Study Questions: An Antibody Fv Against a DUF1330 Domain-Containing Protein

The target is a DUF1330 domain-containing protein from Bacteroidota.

Target sequence: MNLKIFLIIIGFINPQEQESFEHYATTMRTLYETVDAKVVDPYPIVQTIKGDEKPDFIMVVEFPNQEAFVKLFSSEAYQKIVPYREKGFKKLDVFVSKK

Starting antibody, heavy and light variable domains: VH: DVQLQESGPSLVKPSQTLSLTCSVTGDSVKSNLWSWIRKFPGNRLEYMGYVLNDEMRGYNPSLKSRISITRDTSKNQYYLDLNSVTTEDTATYYCANGGFEYWGQGTLVTVSA VL: DIVLTQSPATLSVTPGNSVSLSCRASQSVEDELHWYQQKSHESPRLLIKYANELYSGIPSRFSGSGSGTDFTLSINSVETEDFGMYFCQQNDIFLRTFGGGTKLEIK

Here is the predicted structure of the unmutated complex.
Amino acid sequence: MNLKIFLIIIGFINPQEQESFEHYATTMRTLYETVDAKVVDPYPIVQTIKGDEKPDFIMVVEFPNQEAFVKLFSSEAYQKIVPYREKGFKKLDVFVSKK
Amino acid sequence: DVQLQESGPSLVKPSQTLSLTCSVTGDSVKSNLWSWIRKFPGNRLEYMGYVLNDEMRGYNPSLKSRISITRDTSKNQYYLDLNSVTTEDTATYYCANGGFEYWGQGTLVTVSA
Amino acid sequence: DIVLTQSPATLSVTPGNSVSLSCRASQSVEDELHWYQQKSHESPRLLIKYANELYSGIPSRFSGSGSGTDFTLSINSVETEDFGMYFCQQNDIFLRTFGGGTKLEIK
């Protein structure tokens, strides 16, 4: 029996670096599949009703266990796309949650 | 076969920084999670934290302003820095892999004036 | 933090007899609980993973049971090499915590 991990991702896209964002997003979907993580489709944010932030999207990723999370984020494949993440987002918040 | 070995000073003065190295053979620190644990006099174990990659690290909240865990993948080593130590930081320090299947031998660090 | 409470703190046993060591968590950890042995002057040794999975190379006289908040390590027919400290550990990788330990000693 393994403890599932959920990532809550809040993204602020850098519109001046659309290609970097798309490369990061496309590659991450492949990486999630390699560890059997399940991606909830992103929810685009259309309007802020309260608060000062307007993210572009929120998404959730479910990892089957802690080992899958460690494997993905310690991988060379992930490390290689970090520069694209840094260019493609103005801000990217990633939180760990559990049910 | 995976082996871990701690190295560093055995005596540190209060207010200074305790710096330890874990040397790893038989596995690569660029993959998986790598940890530091300490055992106080009286046999209490405390998880100190981990390094997962160059950006992702996690620290015990009781230590968060004082602790840094880093790695050097070219040397296959990872490190513990604990700032502003007091005599209460006297402990045996262990490094261990992510699953705690492999531990170093432990190094006793005494904090004394 | 998840607090793990081990009992008893010290357990005296004659070799050949069986014992059970208790670990209670302050909140559910499901099956994410591991057991370690530490003998004098040695590093901790992994015994049981995920509450009940015997680690490779560990004698079958060791077993684990429980889930949620209540866990037990059992040693059937204690041998003299089994004396030492026993620790439980909950395995949330974002903040692992250890129990206070049970010292197993010769009666």
């Amino acid at each position: 029996m393994n403890l599932k991990i959920f990532l809550i991702i809040i993204g602020f896209i850098n519109p001046q670096e659309q290609e970097s964002f798309e490369h990061y997003a496309t590659t991450m979907r492949t990486l999630y599949e390699t560890v059997d993580a399940k991606v909830v489709d992103p929810y685009p944010i259309v309007q802020t009703i309260k608060g000062d932030e307007k993210p572009d999207f929120i998404m959730v990723v479910e990892f089957p266990n802690q080992e899958a999370f460690v494997k993905l984020f310690s991988s060379e494949a992930y490390q290689k796309i970090v520069p694209y993440r840094e260019k493609g987002f103005k801000k990217l918040d990633v939180f760990v949650s559990k049910k | 076969d995976v082996q871990l070995q701690e190295s560093g000073p055995s005596l540190v003065k209060p207010s200074q920084t305790l710096s330890l190295t874990c040397s790893v053979t038989g596995d690569s620190v660029k993959s998986n999670l790598w940890s530091w644990i300490r055992k106080f006099p009286g046999n209490r174990l405390e998880y100190m934290g981990y390094v997962l990659n160059d950006e992702m690290r996690g620290y015990n909240p009781s230590l968060k302003s004082r602790i840094s865990i880093t790695r050097d993948t070219s040397k296959n080593q990872y490190y513990l820095d604990l700032n502003s130590v007091t005599t209460e930081d006297t402990a045996t320090y262990y490094c261990a892999n992510g699953g705690f299947e492999y531990w170093g031998q432990g190094t006793l660090v005494t904090v004394s004036a | 933090d998840i607090v793990l409470t081990q009992s008893p703190a010290t357990l005296s046993v004659t070799p050949g007899n069986s014992v059970s060591l208790s670990c209670r968590a302050s909140q559910s950890v499901e099956d994410e609980l591991h057991w370690y042995q530490q003998k004098s002057h040695e590093s901790p040794r992994l015994l049981i993973k995920y509450a009940n999975e015997l680690y490779s190379g560990i004698p079958s006289r060791f077993s684990g049971s429980g889930s949620g908040t209540d866990f037990t390590l059992s040693i059937n027919s204690v041998e003299t090499e089994d004396f030492g400290m026993y620790f439980c550990q909950q395995n949330d990788i974002f903040l692992r915590t250890f129990g206070g330990g049970t010292k197993l000693e010769i009666k």

Every structure here is computed, and the verdicts on binding come from predicted interface scores, not from measured affinities. Residues are numbered sequentially along each chain.

1. Q: A variant carries four light-chain mutations: D to S at position 31 and E to W at position 32 in CDR-L1, Y to W at position 50 in CDR-L2, and I to L at position 93 in CDR-L3. Is it more or less likely to bind than the starting antibody?

A: Far less likely, by the model, so the starting antibody stays the incumbent. There, the side chains of D31 and E32 hydrogen-bond to the backbone of target M1 and L3, Y50 hydrogen-bonds to target E67, and I93 packs on target Q66 and F69. The variant gets no dependable placement, so its new contacts cannot be read. Losing two acidic side chains at once may contribute, but the four mutations are not separated.

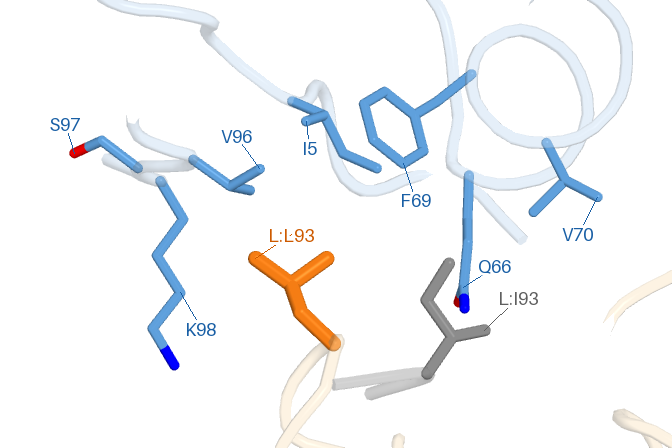
Close-up of light-chain I to L at position 93, old side chain gray and new one orange, with target I5, Q66, F69, V70, V96, S97 and K98 in blue. Here and below, any dashes link polar atoms that lie close in one sampled model; the text follows the consensus of the predictions, so the two can differ.

2. Q: Next come S to A at position 31 and L to Y at position 33 in CDR-H1, with D to N at position 92 and F to L at position 94 in CDR-L3. How does this variant compare?

A: It falls far behind in the prediction, and the incumbent is unchanged. In the incumbent, heavy-chain L33 packs on target V70, light-chain D92 pairs its charge with target K98, and light-chain F94 fills a greasy spot beside target I5, F69 and V96. The variant's pose is too uncertain to compare. D92N removes the charge that K98 attracts, a plausible part of the loss, though not an isolated one.

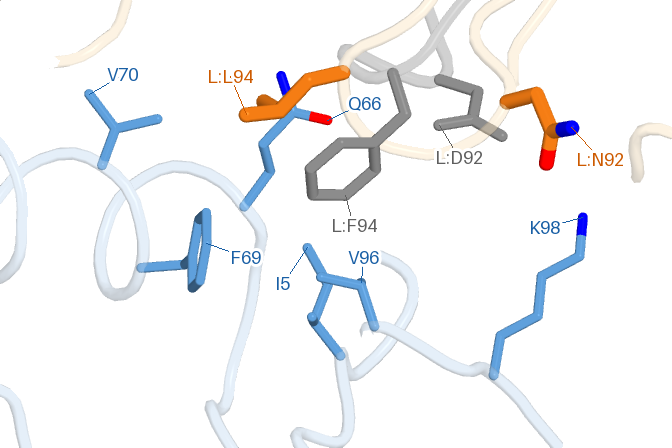
Close-up of light-chain F to L at position 94 and D to N at position 92, with target I5, Q66, F69, V70, V96 and K98 drawn.

3. Q: Three mutations fall in the heavy chain, K to T at position 30 and N to D at position 32 in CDR-H1 and D to E at position 54 in CDR-H2. The fourth is light-chain D to N at position 31. What does the model say?

A: The modelled interaction gets stronger, and this variant becomes the incumbent. K30 only grazed target S74, whereas T30 hydrogen-bonds to it through its own backbone and packs on target S75 and E76. D32 gives up the backbone hydrogen bond N32 made to S74, while framework R71 gains one to the backbone of S74. Light-chain N31 keeps its packing on M1 but not the hydrogen bond, and position 54 hardly changes. Perhaps the smaller, uncharged T30 fits this polar stretch more closely, but the four mutations share the credit.

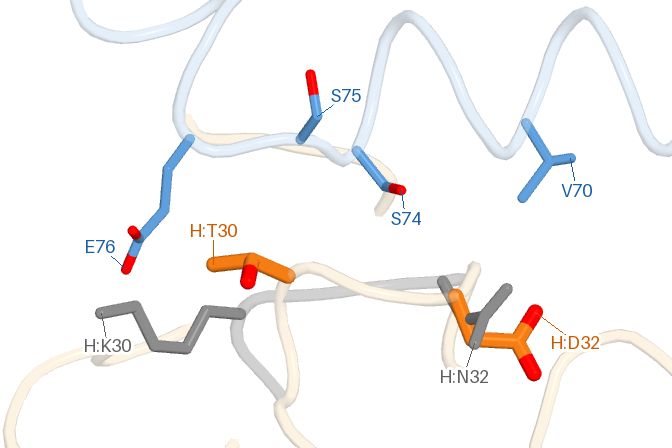
Close-up of heavy-chain K to T at position 30 and N to D at position 32, with target V70, S74, S75 and E76 drawn.

4. Q: Heavy-chain N to F at position 53 in CDR-H2 is joined by three light-chain mutations: N to H at position 31, N to Q at position 91 and I to E at position 93. Is affinity expected to rise or fall?

A: The variant is expected to reduce affinity greatly, and the incumbent stays. N53's side chain hydrogen-bonds to the backbone of target F73; F53 packs on F73 and Y78 instead. Light-chain E93 gains a salt bridge with target K98 but gives up I93's backbone hydrogen bond to Q66 and its packing on F69. Q91 keeps its backbone bond to Q66, and H31 only grazes M1. An acidic group probably suits the greasy surface near F69 poorly, although the other mutations may also matter.

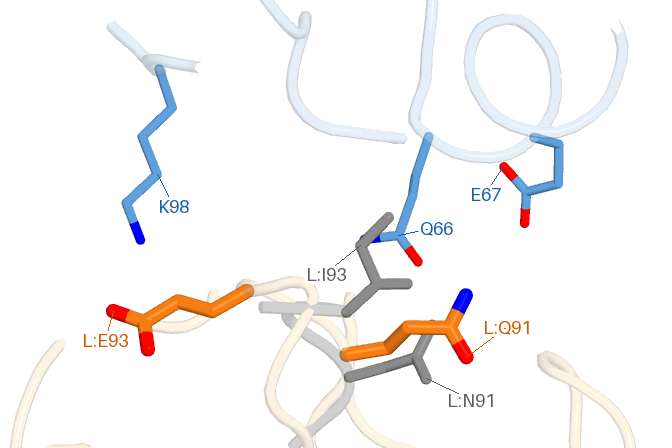
Close-up of light-chain I to E at position 93 and N to Q at position 91, the old binder laid onto the new pose, with target Q66, E67 and K98 drawn.

5. Q: What follows from heavy-chain E to K at position 55 in CDR-H2, combined with light-chain Y to S at position 50 and F to H at position 94?

A: This variant scores far below the incumbent, which is kept. E55 forms a salt bridge with target R85, despite the like charge of E86 nearby. Light-chain Y50 packs on target N2 and hydrogen-bonds to E67, while F94 packs on I5, F69, V96 and K98. No trustworthy arrangement emerges for the replacements. K55 would set positive charge against R85, a likely handicap, but its share cannot be separated from the other two.

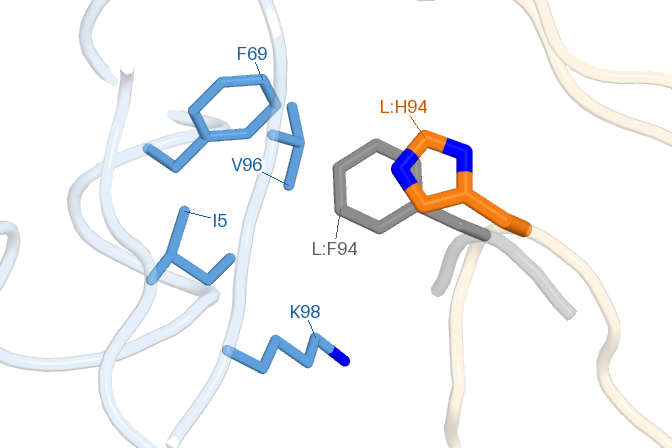
Close-up of light-chain F to H at position 94, the variant laid onto the earlier design's pose, with target I5, F69, V96 and K98 drawn.

6. Q: One mutation is tried alone, W to M at heavy-chain position 34 in CDR-H1. Does it matter?

A: Yes: the variant comes out behind in the prediction, and the incumbent remains. Neither W34 nor M34 holds a lasting contact with the target, so the effect appears indirect. Around it, heavy-chain S31 gains a backbone hydrogen bond to target S74, while T30 loses its packing on S75 and E76 and R71 loses its bond to the backbone of S74. Replacing a large aromatic side chain may shift the neighboring loop.

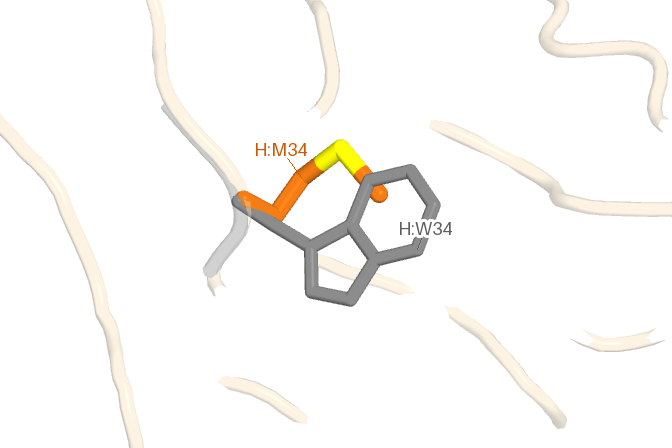
Close-up of heavy-chain W to M at position 34, where no target residue is close enough to be drawn.

7. Q: Heavy-chain L to I at position 52 in CDR-H2 is another single mutation. Does this small rearrangement of a greasy side chain change the prediction?

A: It does, and the variant is more likely to bind, by the model, becoming the incumbent. L52 packs on target F69, V70, F73 and S74; I52 keeps all of these except V70. Light-chain I93 also loses its packing on F69. The contacts therefore do not explain the gain. Both side chains are greasy and equal in size, so a difference in shape is the most that can be suggested.

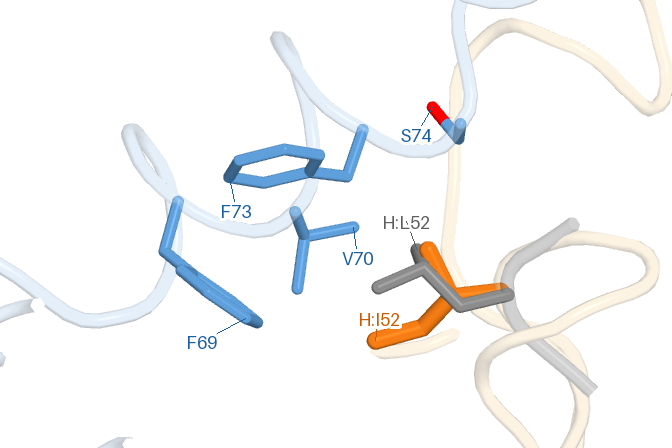
Close-up of heavy-chain L to I at position 52, with target F69, V70, F73 and S74 drawn.

8. Q: Consider D to E at heavy-chain position 32, I to P at heavy-chain position 52 and I to V at light-chain position 93. Does this variant hold its ground?

A: No, the modelled interaction becomes much weaker, and the incumbent stands. Heavy-chain D32 only brushes target V70 and S74, I52 packs on F69, F73 and S74, and light-chain I93 packs on Q66 and bonds to it through its backbone. The variant's placement is too unsure to show what replaces them. Rigid proline may fit the position 52 loop badly, but the three mutations came together.

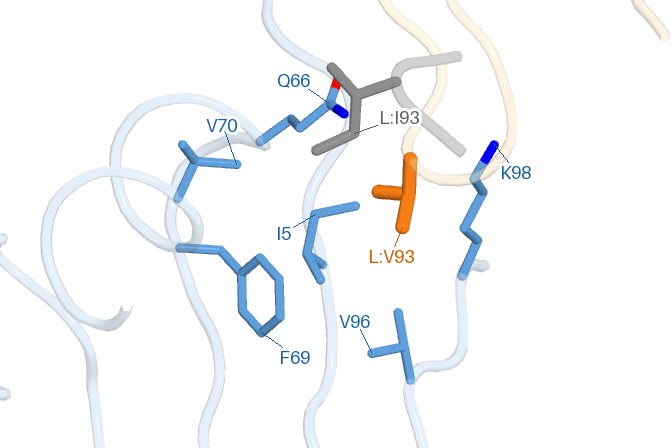
Close-up of light-chain I to V at position 93, with target I5, Q66, F69, V70, V96 and K98 drawn.

9. Q: The next variant has T to I at position 30 and D to G at position 32 in CDR-H1, plus D to G at position 92 and F to D at position 94 in CDR-L3. What is its predicted fate?

A: It is far less likely to bind, by the model, and the incumbent is retained. At stake are T30's contacts with target S74, S75 and E76, light-chain D92's salt bridge with K98, and F94's packing on I5, F69, V96 and K98. The model offers no reliable pose for the variant. D94 would bring charge to a largely greasy pocket, a reasonable suspect among four.

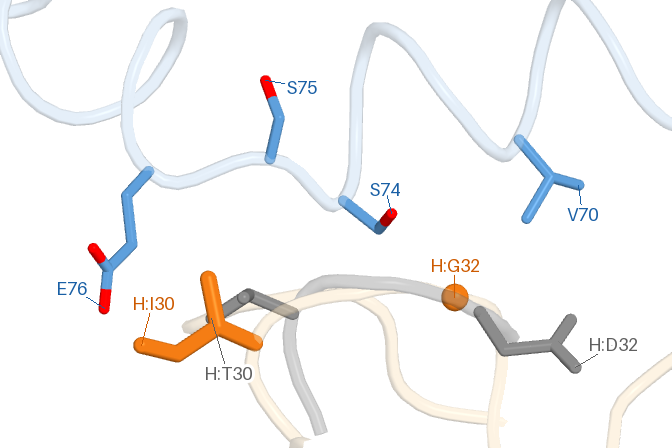
Close-up of heavy-chain T to I at position 30 and D to G at position 32, the variant laid onto the earlier design's pose, with target V70, S74, S75 and E76 drawn.

10. Q: Heavy-chain T to K at position 30 and D to N at position 32 restore the starting residues there, and light-chain N to D at position 91 is added. Which way does the prediction move?

A: Sharply down, so the incumbent is kept. K30 forms a salt bridge with target E76 but loses T30's backbone hydrogen bond to S74 and its packing on S75. N32 makes its own backbone bond to S74, while R71 loses its bond there. D91 hydrogen-bonds to Q66 through its side chain where N91 used its backbone. With gains and losses so mixed, the contacts do not account for so large a drop.

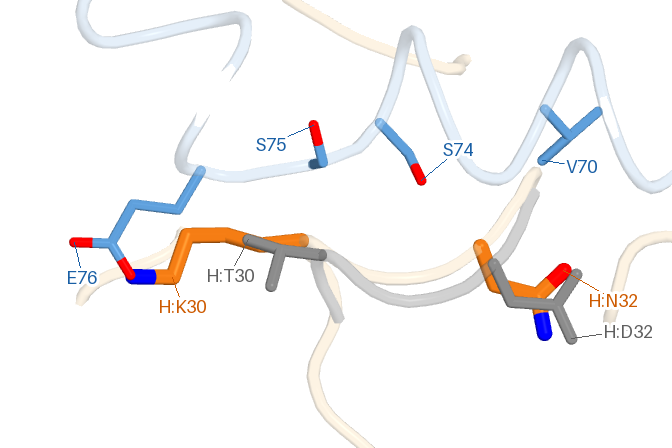
Close-up of heavy-chain T to K at position 30 and D to N at position 32, with target V70, S74, S75 and E76 drawn.

11. Q: Now heavy-chain T to K at position 30, D to N at position 32 and I to L at position 52 are combined with light-chain N to D at position 31. All four return to starting residues, leaving E54 as the only earlier change. Is E54 enough?

A: Apparently not: the variant scores below the incumbent, which stays. K30 again pairs with target E76, N32 bonds to S74 through its backbone, L52 regains V70, and heavy-chain M56 packs on Y78. T30's contacts and R71's bond to the backbone of S74 disappear, while light-chain position 31 still only grazes M1 and N2. Extra contacts evidently do not ensure a better prediction, and no single reversion can be blamed.

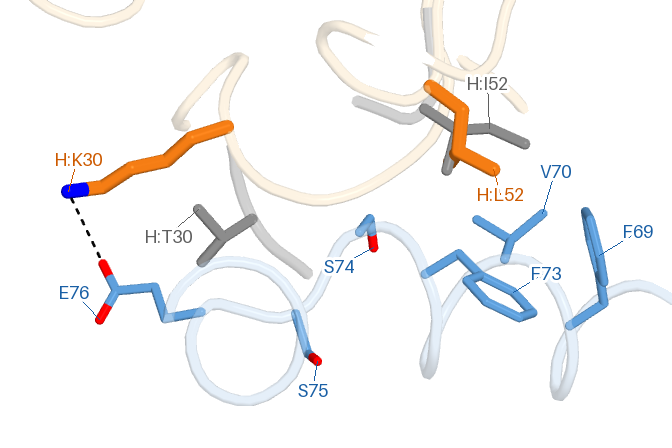
Close-up of heavy-chain I to L at position 52 and T to K at position 30, with target F69, V70, F73, S74, S75 and E76 drawn.

12. Q: Light-chain F to M at position 94 in CDR-L3 is made alone. Can a flexible greasy side chain replace an aromatic one?

A: Not here: the variant is expected to reduce affinity, and the incumbent remains. F94 packs on target I5, F69, V96 and K98. M94 keeps F69 but turns to Q66 and V70, losing the strand residues I5, V96 and K98. The flat aromatic ring probably fills this pocket better than a slim, flexible chain.

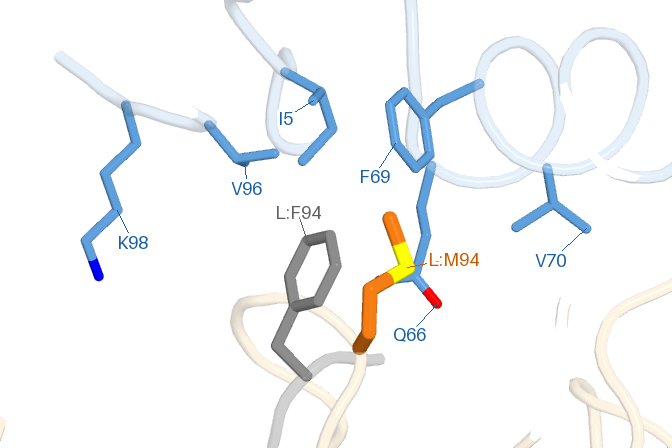
Close-up of light-chain F to M at position 94, with target I5, Q66, F69, V70, V96 and K98 drawn.

13. Q: The heavy chain takes T to L at position 30, S to N at position 31 and N to H at position 53, and the light chain takes N to Y at position 91. Better or worse?

A: Much worse in the prediction, leaving the incumbent in place. L30 leaves target S74, S75 and E76 to pack on Q79, and H53 packs on Y78 but loses N53's bond to the backbone of F73. N31 still only skims S74. Y91 adds packing on Q66, and light-chain I93 regains F69, yet R71 loses its bond to S74. Greasy L30 seems a poor match for the polar stretch T30 touched, though it is one mutation of four.

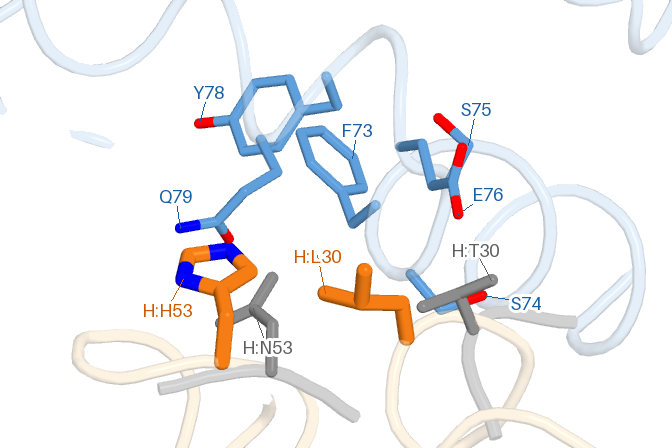
Close-up of heavy-chain T to L at position 30 and N to H at position 53, with target F73, S74, S75, E76, Y78 and Q79 drawn.

14. Q: This variant combines heavy-chain T to S at position 30, S to Q at position 31 and E to F at position 55 with light-chain E to D at position 32. Where does it land?

A: Far below the incumbent, which holds. S30 keeps the backbone hydrogen bond to target S74 and the packing on S75, losing only E76. Q31 makes slight contact with K71 and S74, and light-chain D32 touches only L3. The clearest loss is at position 55, where F55 packs on R85 but cannot form E55's salt bridge. That lost charge pairing may weigh most, but the variant does not prove it.

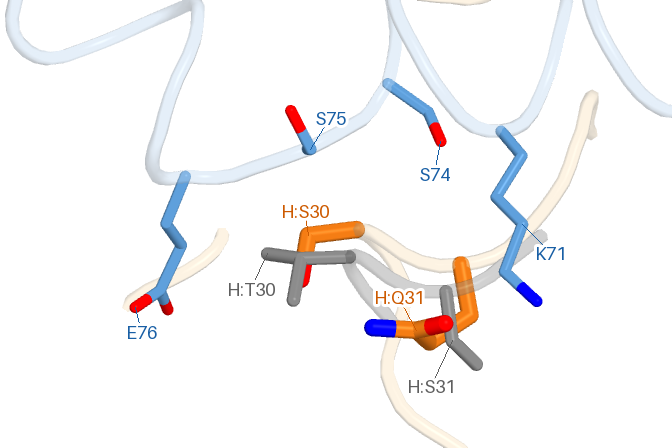
Close-up of heavy-chain T to S at position 30 and S to Q at position 31, with target K71, S74, S75 and E76 drawn.

15. Q: What if heavy-chain T to I at position 30 and N to L at position 53 join light-chain E to D at position 30 and Y to L at position 50?

A: The modelled interaction weakens greatly, and the incumbent is unchanged. Heavy-chain I30 moves to target Q79, and L53 packs on Y78 without N53's bond to the backbone of F73. Light-chain D30 shifts from L3 to M1, while L50 loses both N2 and the hydrogen bond to E67. Greasy side chains cannot replace the polar bonds of N53 and Y50, a likely but shared cause.

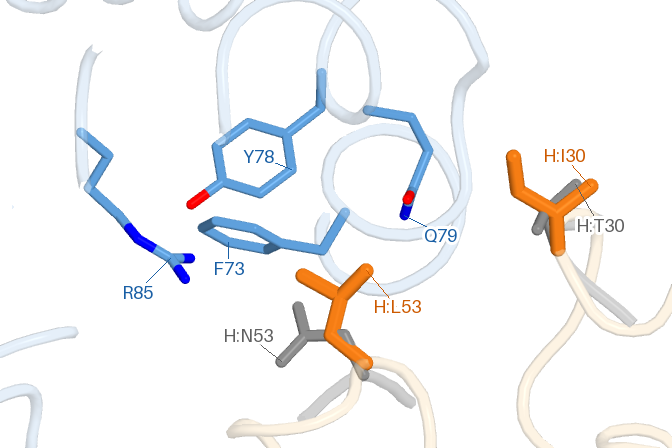
Close-up of heavy-chain T to I at position 30 and N to L at position 53, the old binder laid onto the new pose, with target F73, Y78, Q79 and R85 drawn.

16. Q: Heavy-chain W to M at position 34 returns, now with light-chain N to D at position 91 and I to L at position 93. Does the company change the result?

A: This variant comes out ahead in the prediction and becomes the incumbent. L93 keeps the backbone hydrogen bond to target Q66 and now packs on I5 and V96, while D91 only grazes Q66 and K98. Heavy-chain S31 takes over at S74 with packing and hydrogen bonds from both backbone and side chain, as T30 lets go. Leucine's greasy reach toward I5 and V96 may help, but the three mutations are not separated.

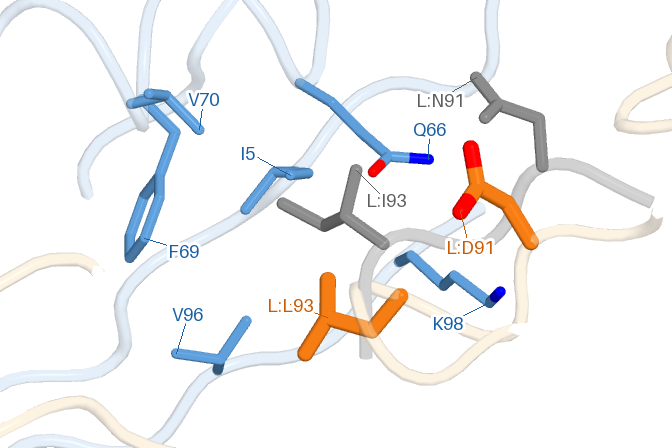
Close-up of light-chain I to L at position 93 and N to D at position 91, with target I5, Q66, F69, V70, V96 and K98 drawn.

17. Q: Light-chain F to M at position 94 is tried alone again, on the new incumbent. Is it tolerated now?

A: No, it is far less likely to bind, by the model, and the incumbent stays. F94 now packs on target Q66, F69 and V70; M94 loses V70 but adds a backbone hydrogen bond to Q66. Elsewhere, S31's side chain lets go of S74 and heavy-chain M56 loses F69. The loss of the aromatic ring again looks like the simplest reason.

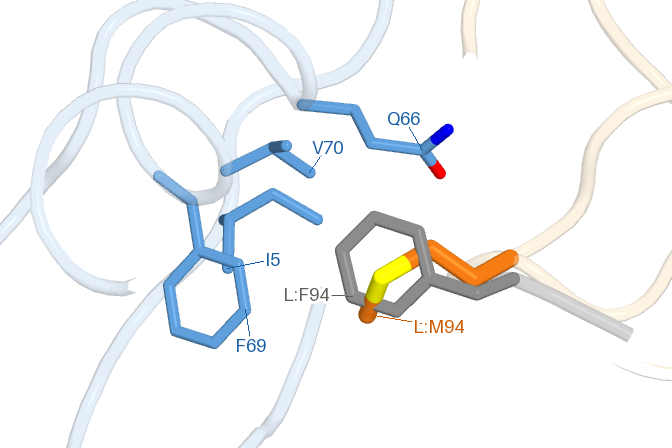
Close-up of light-chain F to M at position 94, with target I5, Q66, F69 and V70 drawn.

18. Q: Light-chain E to Q at position 30 in CDR-L1 removes a negative charge and little else. Does that charge count?

A: It seems to, since the variant scores below the incumbent, which is kept. Both E30 and Q30 pack on target L3. D91 gains a hydrogen bond to Q66 and heavy-chain D32 a backbone one to S74, while S31's side chain loses its bond to the backbone of S74. The contacts show no charged partner for E30, so the lost charge is only a tentative explanation.

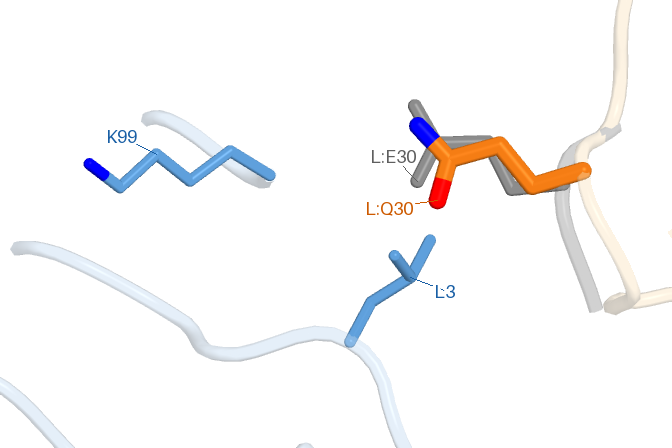
Close-up of light-chain E to Q at position 30, with target L3 and K99 drawn.

The overall best is the variant from question 16, predicted to be far better than the starting antibody.

Final antibody, heavy and light variable domains: VH: DVQLQESGPSLVKPSQTLSLTCSVTGDSVTSDLMSWIRKFPGNRLEYMGYVINEEMRGYNPSLKSRISITRDTSKNQYYLDLNSVTTEDTATYYCANGGFEYWGQGTLVTVSA VL: DIVLTQSPATLSVTPGNSVSLSCRASQSVENELHWYQQKSHESPRLLIKYANELYSGIPSRFSGSGSGTDFTLSINSVETEDFGMYFCQQDDLFLRTFGGGTKLEIK

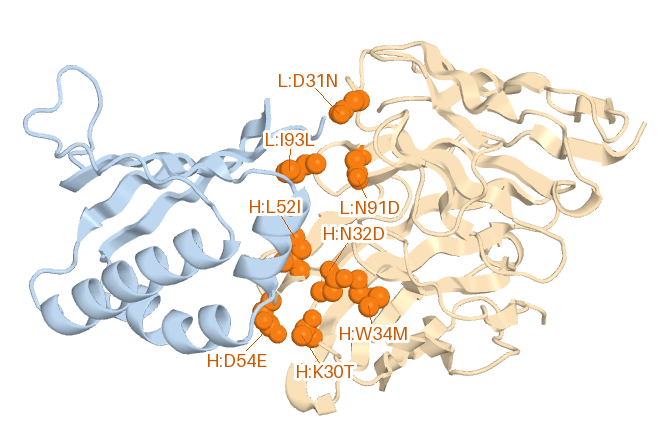
The whole final complex, target pale blue and binder pale orange, with the side chains that differ from the start shown as orange spheres.

What does this target want from a binder? The predictions most clearly favor an aromatic side chain at light-chain position 94, against the greasy patch around target F69: F to M loses there twice on its own, and L, H and D all sit in losing combinations. Beside it, light-chain position 93 favors a greasy residue, with L in the best design, although L also appears in one failed combination. Heavy-chain position 52 favors I over L, and P should be treated with caution.

Around this core, the predictions favor polar and charged partners. Light-chain D92 and heavy-chain E55 pair with target K98 and R85, and N53 and Y50 supply hydrogen bonds to F73 and E67. Every replacement at these four positions belongs to a much weaker combination, so keeping them is sensible but not proven one by one. Light-chain E30 has firmer support, because E to Q loses alone.

Near target S74, small polar residues at heavy-chain positions 30 and 31 look safest, and greasy ones at position 30 appear only in losing variants. Heavy-chain position 34 depends on its surroundings: M loses alone yet belongs to the best design. The predictions advise against trading the aromatic ring at light-chain position 94, reversing the charge at heavy-chain position 55, or judging a variant by its number of contacts alone.